The target was methylenetetrahydrofolate reductase from Fusobacteriales, an enzyme of folate metabolism, and the sequence used may represent one domain of it.

Target sequence: MKNKVEAGTDFLTSQMFFDNDIFIKFKEKAEKLDIKVPLVAGIMPVTNAKQIKRIIELSKCSVPQKLDKLLEKYGDNPESMKKAGIMYASEQIIELLAYGIKGIHIYTMNKPEIAKEIMKNIEFAR

Starting minibinder, 71 residues: GVEIEFDAATNTAIITYNGNTYPVGLPRAPSSPDRTGVFSFLAMDDDENLYRFRLRRDGDTLTVLSVERLN

In silico complex, binder last:
């Protein structure tokens, strides 16, 4: 049975997360509350440092040290940040699939070429 | 009340409800009249209260339809 990974579709998602453990813990808590709705992990590719930093500032969401270091190192170089963000999102998805998560959605952020690259990276795990 | 900060350039929003903030990625705006633009997401606050937010996207307008506490 293939794991389901999609981009650009309507569905029920979690709030945004940058740390997979946040999503896994959230899913476990929802299951303990007997919520049977199929929950899809929504992955936001972290490819634009300015946009991600603004989201973090406004929402005060948790950022893993790994991502914070990528933003510090590559954030001022748009091409480097784009490549680093594609790899980060690809690794997020591979790890979630390994944990048995069945539904993954990649937010396109009006840049479908980024989602296309991620889909290529994870093809082996689908 | 629910407050929304929508960023159309990144297709994201920050939802504020009862002093907590929830970043969320958005679906694309509907492209035909028979798509409602309604979507839902689940969010949890620091006290482990679980909420379902129902929203409607209509172009660059985002409307909260309901917030339901699930626990």
């Amino acid at each position: 049975m293939k794991n389901k990974v999609e981009a650009g579709t309507d569905f029920l998602t979690s709030q945004m997360f940058f740390d997979n453990d946040i999503f896994i813990k959230f899913k476990e808590k929802a299951e303990k509350l007997d919520i049977k709705v199929p929950l899809v992990a929504g992955i936001m590719p972290v490819t634009n440092a300015k946009q991600i930093k603004r989201i973090i500032e406004l929402s005060k969401c948790s950022v893993p040290q790994k991502l914070d270091k990528l933003l510090e190192k590559y954030g001022d170089n748009p091409e480097s940040m784009k490549k680093a963000g594609i790899m980060y999102a690809s690794e997020q998805i591979i790890e979630l699939l390994a944990y048995g998560i069945k539904g993954i959605h990649i937010y396109t952020m009006n840049k479908p070429e980024i989602a296309k690259e991620i889909m290529k990276n994870i093809e082996f795990a689908r | 009340g629910v407050e929304i900060e929508f960023d159309a350039a990144t297709n994201t929003a920050i939802i504020t409800y009862n002093g907590n903030t929830y970043p969320v990625g958005l679906p694309r705006a509907p492209s035909s009249p028979d798509r409602t633009g309604v979507f839902s997401f689940l969010a949890m606050d620091d006290d482990e209260n679980l909420y379902r937010f129902r929203l409607r996207r209509d172009g660059d307008t985002l409307t909260v339809l309901s917030v339901e506490r699930l626990n």

The site centred on a target strand (L12–S14) and the following loop (Q15, M16), flanked by helices carrying F26, K29 and L33, and R54 and L58. All structures and changes in binding were computed, not measured. Each variant was built on and compared with the reference, the best design up to that point.

The first variant carried R35→E, in a binder loop with no steady target contact. It came out about level in the prediction and was not kept. Glutamate also found no lasting partner, which probably explains why reversing the charge mattered little.

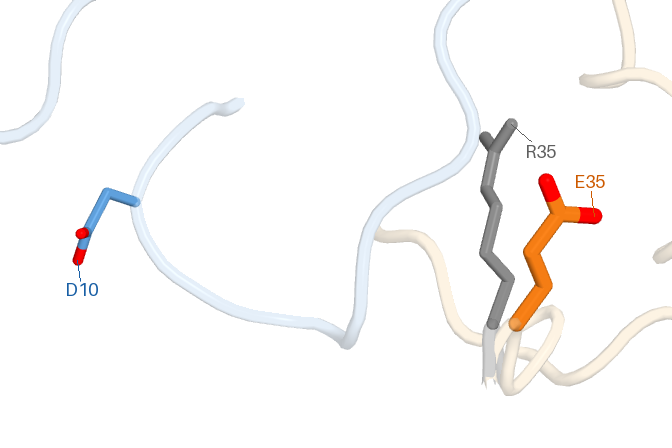
R35→E near target D10, with the old side chain gray, the new one orange and target residues blue, as in all close-ups. These views use one predicted model apiece and draw its polar contacts as dashes; only those that persist from model to model count as bonds in the text.

E5→H was combined with R35→A, at that same loop position. In the binder's first strand, E5 had formed a salt bridge with target R54. Predicted binding was essentially unchanged, and the reference stood. Histidine hydrogen-bonded to R54 and rested against target L58, perhaps compensating for the lost charge pair, while alanine made no steady contact.

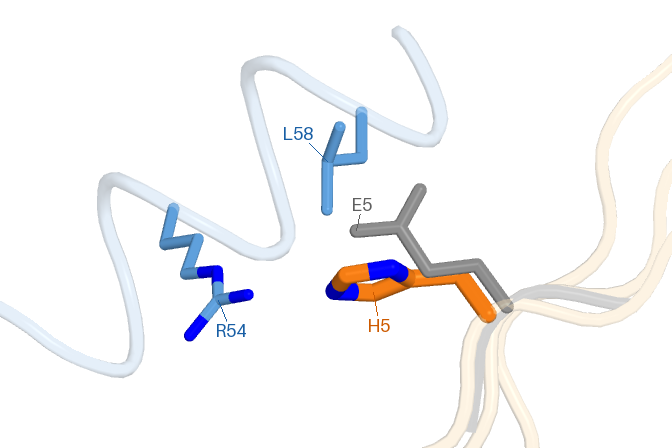
E5→H with target R54 and L58.

I14→Y and E48→Q altered the second and fifth strands, where isoleucine had lain against target L58 and glutamate had formed a salt bridge with target K29. The prediction put this variant on a par with the reference, which was retained. Tyrosine reached target I55 as well as L58, whereas glutamine only grazed K29. A gain and a loss may have cancelled, or both may have been minor.

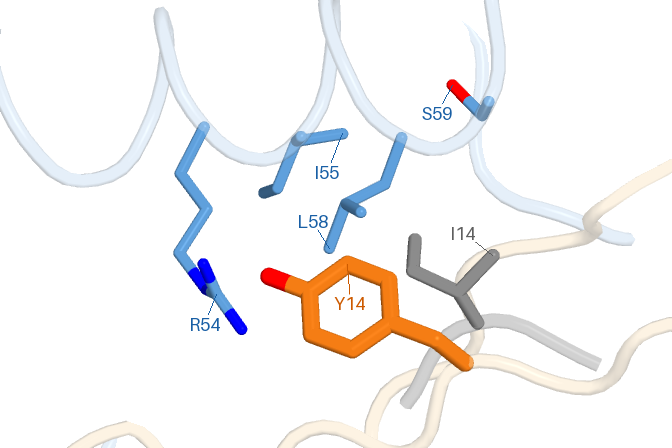
I14→Y with target R54, I55, L58 and S59.

A8→R and N71→Q changed a loop residue whose backbone hydrogen-bonded to target N110 and the terminal residue, which leaned on target L33. The result was a near tie in the prediction, and neither was adopted. Arginine held no steady contact and glutamine only brushed L33, suggesting that these peripheral interactions contributed little.

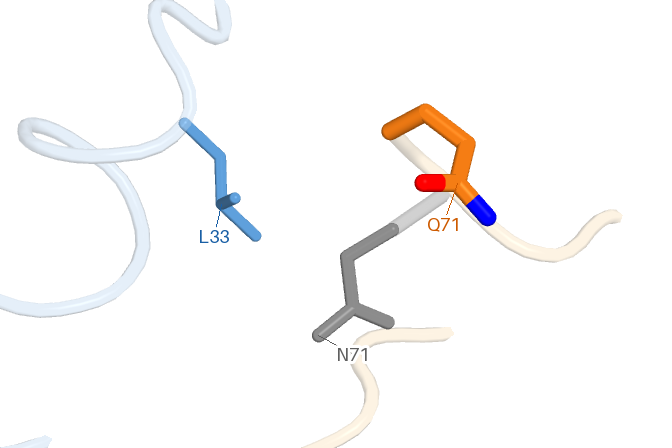
N71→Q with target L33.

P23→Y replaced a third-strand proline that paired with the backbone of target M16 and nestled against target M16, S59 and C61. This variant came out neither ahead nor behind in the prediction, so proline stayed. The binder shifted, and tyrosine met target M16, M44, I55 and Y107 but lost the backbone pairing. The larger ring seemed to exchange one fit for another of similar quality.

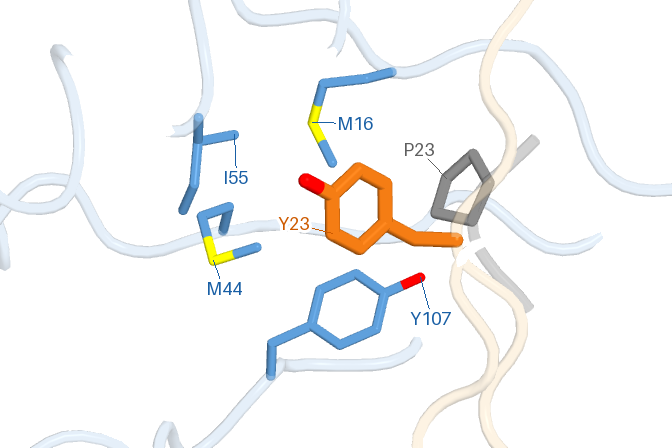
P23→Y with target M16, M44, I55 and Y107, the old binder superimposed on the new pose.

In the same strand, T21→A and Y22→F replaced a threonine hydrogen-bonded to the backbone of target S59 and a tyrosine that scarcely reached target Q15. The pair came out ahead in the prediction and became the reference. Alanine sat against S59, phenylalanine remained marginal to Q15, and binder M44 and L50 gained contact with target K25 and K29, respectively. Shedding hydroxyl groups may have eased burial of this strand, but neither mutation could be credited alone.

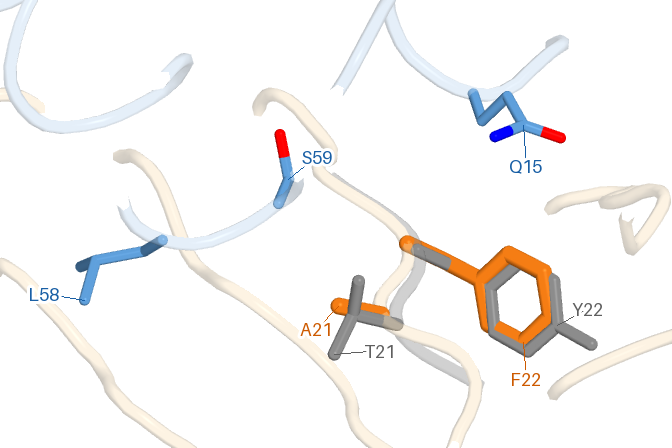
T21→A and Y22→F with target Q15, L58 and S59.

E48→K and L50→Q both lay in the fifth strand. Glutamate had formed salt bridges with target K25 and K29, and leucine had covered target F26, K29, A30 and L33. The variant fell behind in the prediction and was dropped. The binder took a different pose, with lysine against K29 and glutamine only skimming target L33 and I35. The earlier variant containing E48→Q had tolerated losing a salt bridge, so the likelier causes were repulsion between lysines, a polar amide on a hydrophobic patch, or both.

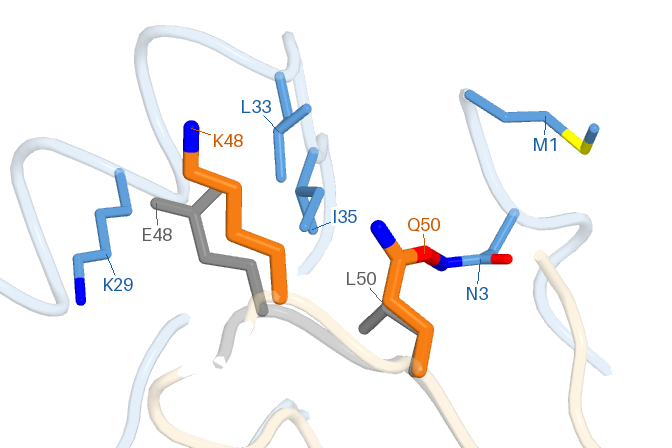
L50→Q and E48→K with target M1, N3, K29, L33 and I35, the old binder superimposed on the new pose.

A43→V enlarged a fourth-strand residue resting on target Q15. It moved ahead in the prediction and was carried forward. Valine kept that contact, binder V24 also met Q15, and binder S40 and F41 engaged target T13 through backbone and side chain, respectively, although binder L42 lost its backbone bond to Q15. Valine's preference for β-strands may have settled this strand against the target's.

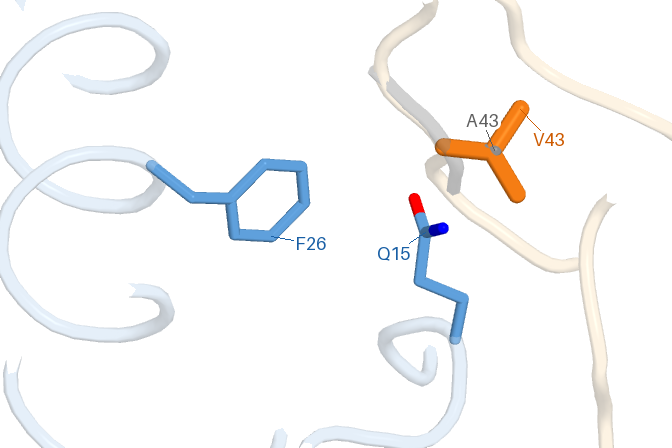
A43→V with target Q15 and F26.

V24→A and V38→R replaced the third-strand valine touching target Q15 and a fourth-strand valine at the fringe of target G8. This variant came out far behind in the prediction, leaving the reference in place. Alanine left Q15 and only grazed target M16, while arginine found no steady partner. Lost packing at Q15 or disturbance of the binder's sheet could have been responsible, and the mutations were not tested separately.

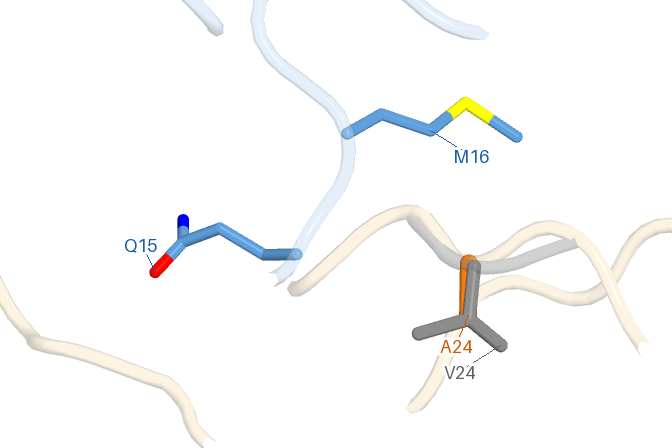
V24→A with target Q15 and M16.

R52→V changed a fifth-strand arginine lying against target L12. The prediction placed it ahead, making it the new reference. Valine preserved the contact, and binder N11 gained a hydrogen bond to target N110. A compact nonpolar side chain probably suited the leucine better than a long, charged one that is costly to shield from water.

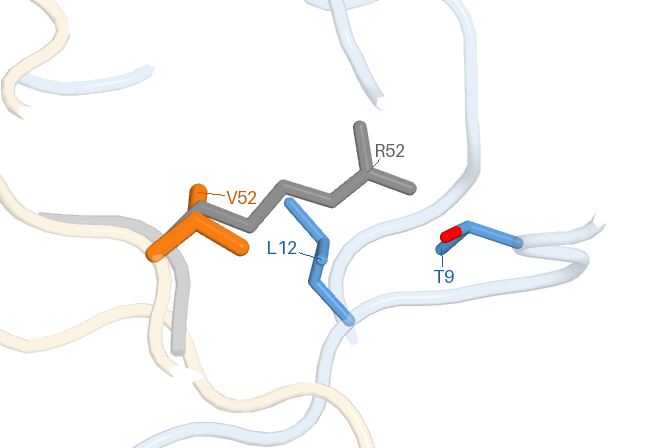
R52→V with target T9 and L12.

A21→I was paired with L42→Q. Alanine had touched target S59, while the fourth-strand leucine sat among target L12, F26 and L39 and paired with the backbone of target T13. The variant trailed far behind in the prediction and was discarded. Isoleucine still met S59, and glutamine hydrogen-bonded to the backbone of target P38 and V40 but lost L39. The pose shifted, and binder D7 replaced E5 as the partner of target R54. Burying an amide in a hydrophobic pocket was a plausible cause, though crowding by isoleucine could not be excluded.

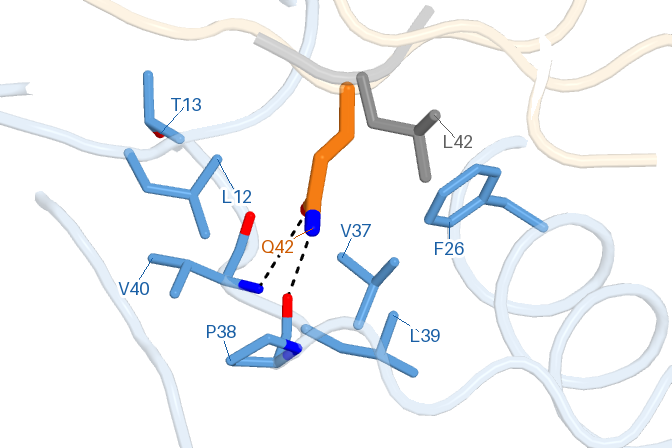
L42→Q with target L12, T13, F26, V37, P38, L39 and V40.

S40→A altered a fourth-strand residue paired with the backbone of target T13. Predicted binding hardly moved, and serine was retained. Alanine made the same pairing, as expected of a bond that needs no side-chain hydroxyl.

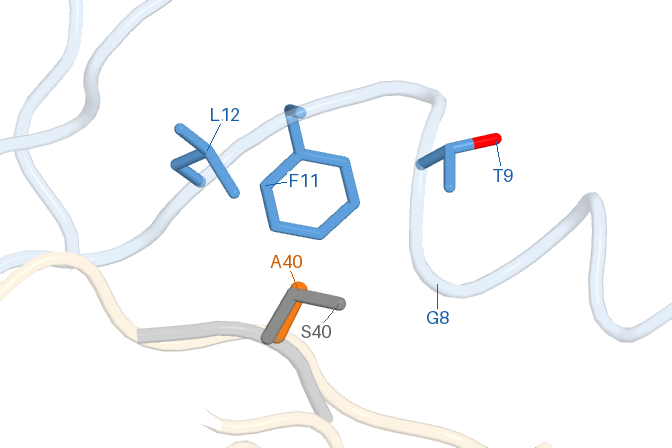
S40→A with target G8, T9, F11 and L12.

F41→K replaced the neighbouring phenylalanine, whose ring lay on target T13. It came out behind in the prediction and was not kept. Lysine still touched T13 and added hydrogen bonds to it and to target Y107. These apparently did not repay the loss of the ring or the cost of partly burying a charge.

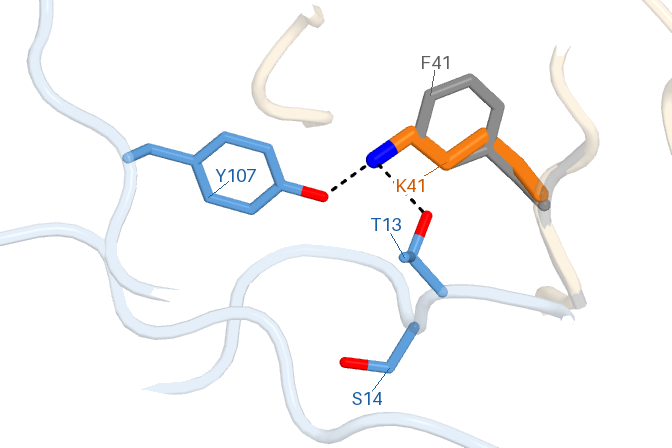
F41→K with target T13, S14 and Y107.

L26→V and T36→S shortened two binder loop residues, of which the leucine just brushed target Y107 and the threonine had no steady contact. Together they pulled ahead in the prediction and entered the reference. Neither new residue held a target contact, so the interface did not explain the gain.

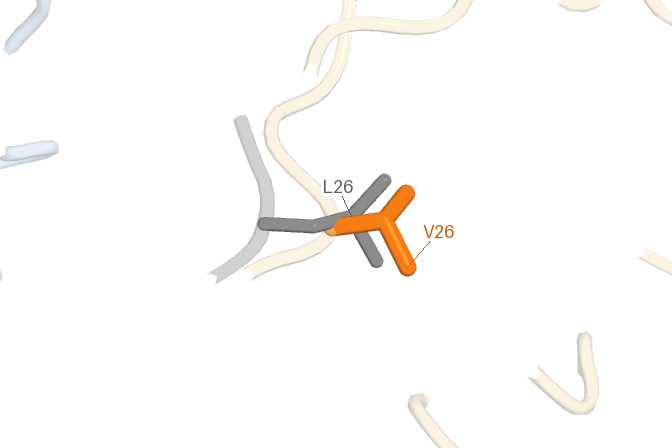
L26→V, with no target residue close enough to draw.

V64→P placed proline in the sixth strand, where valine had made no steady target contact. The variant drew roughly level in the prediction and was set aside. Proline likewise stayed clear of the target, and any strain on the strand did not show in the outcome.

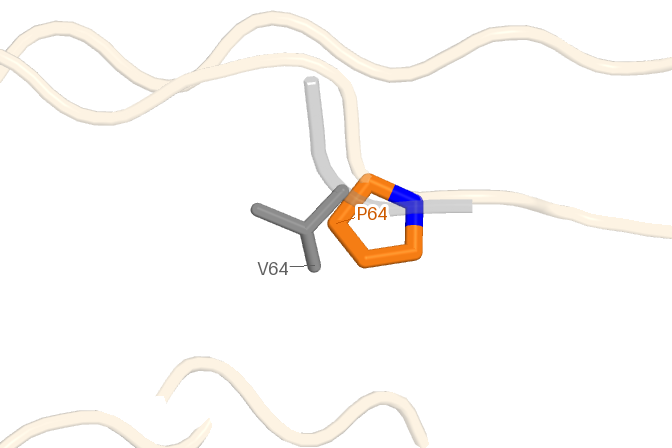
V64→P, with no target residue close enough to draw.

T10→F enlarged a loop residue resting on target Q51. The prediction showed no clear difference, and threonine remained. Phenylalanine also lay on Q51, and binder P27 gained contact with target Y107, but the ring apparently had little to gain from its polar partner.

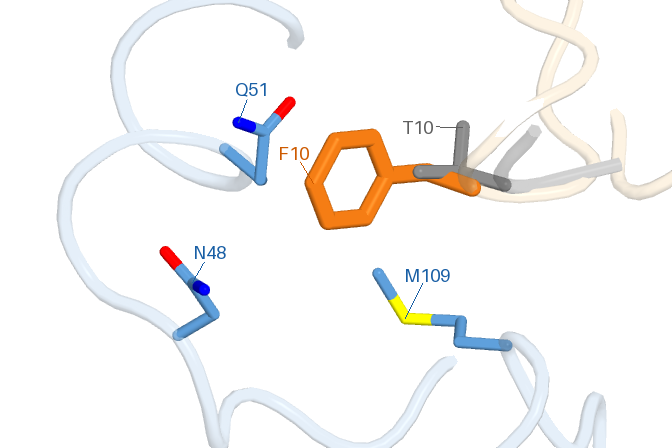
T10→F with target N48, Q51 and M109.

The best design overall carried T21→A, Y22→F, L26→V, T36→S, A43→V and R52→V. It came out far ahead of the start in the prediction, with a confidently modelled interface.

Final sequence: GVEIEFDAATNTAIITYNGNAFPVGVPRAPSSPDRSGVFSFLVMDDDENLYVFRLRRDGDTLTVLSVERLN

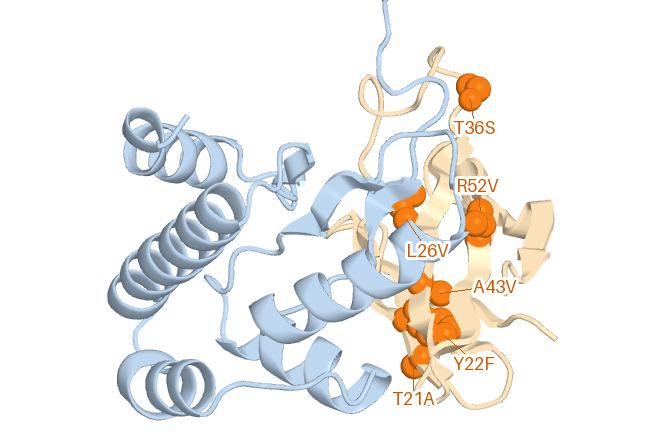
The final complex, with the target pale blue, the binder pale orange and side chains differing from the start as orange spheres.

Overall, the predictions favored a binder that paired its backbone with target T13 (through binder S40 and L42) and M16 (through binder P23), with nonpolar side chains alongside. On the binder, these were leucine at 42 for the target's L12/F26/L39 pocket, leucine at 50 for F26 and L33, phenylalanine at 41 over T13, valines at 24 and 43 against Q15, and valine at 52 against L12. The support was most direct at 41, 43 and 52, which were mutated singly. Small A21 fitted against target S59, and acidic E5 and E48 complemented target R54 and K29, though neither salt bridge appeared essential. The predictions argued against lysine at binder 41 and, from paired mutations only, against glutamine at 42 or 50, lysine at 48, and alanine at 24 with arginine at 38. Extra hydrogen bonds did not rescue variants that gave up nonpolar packing, and larger rings at binder 10 and 23 brought no predicted benefit.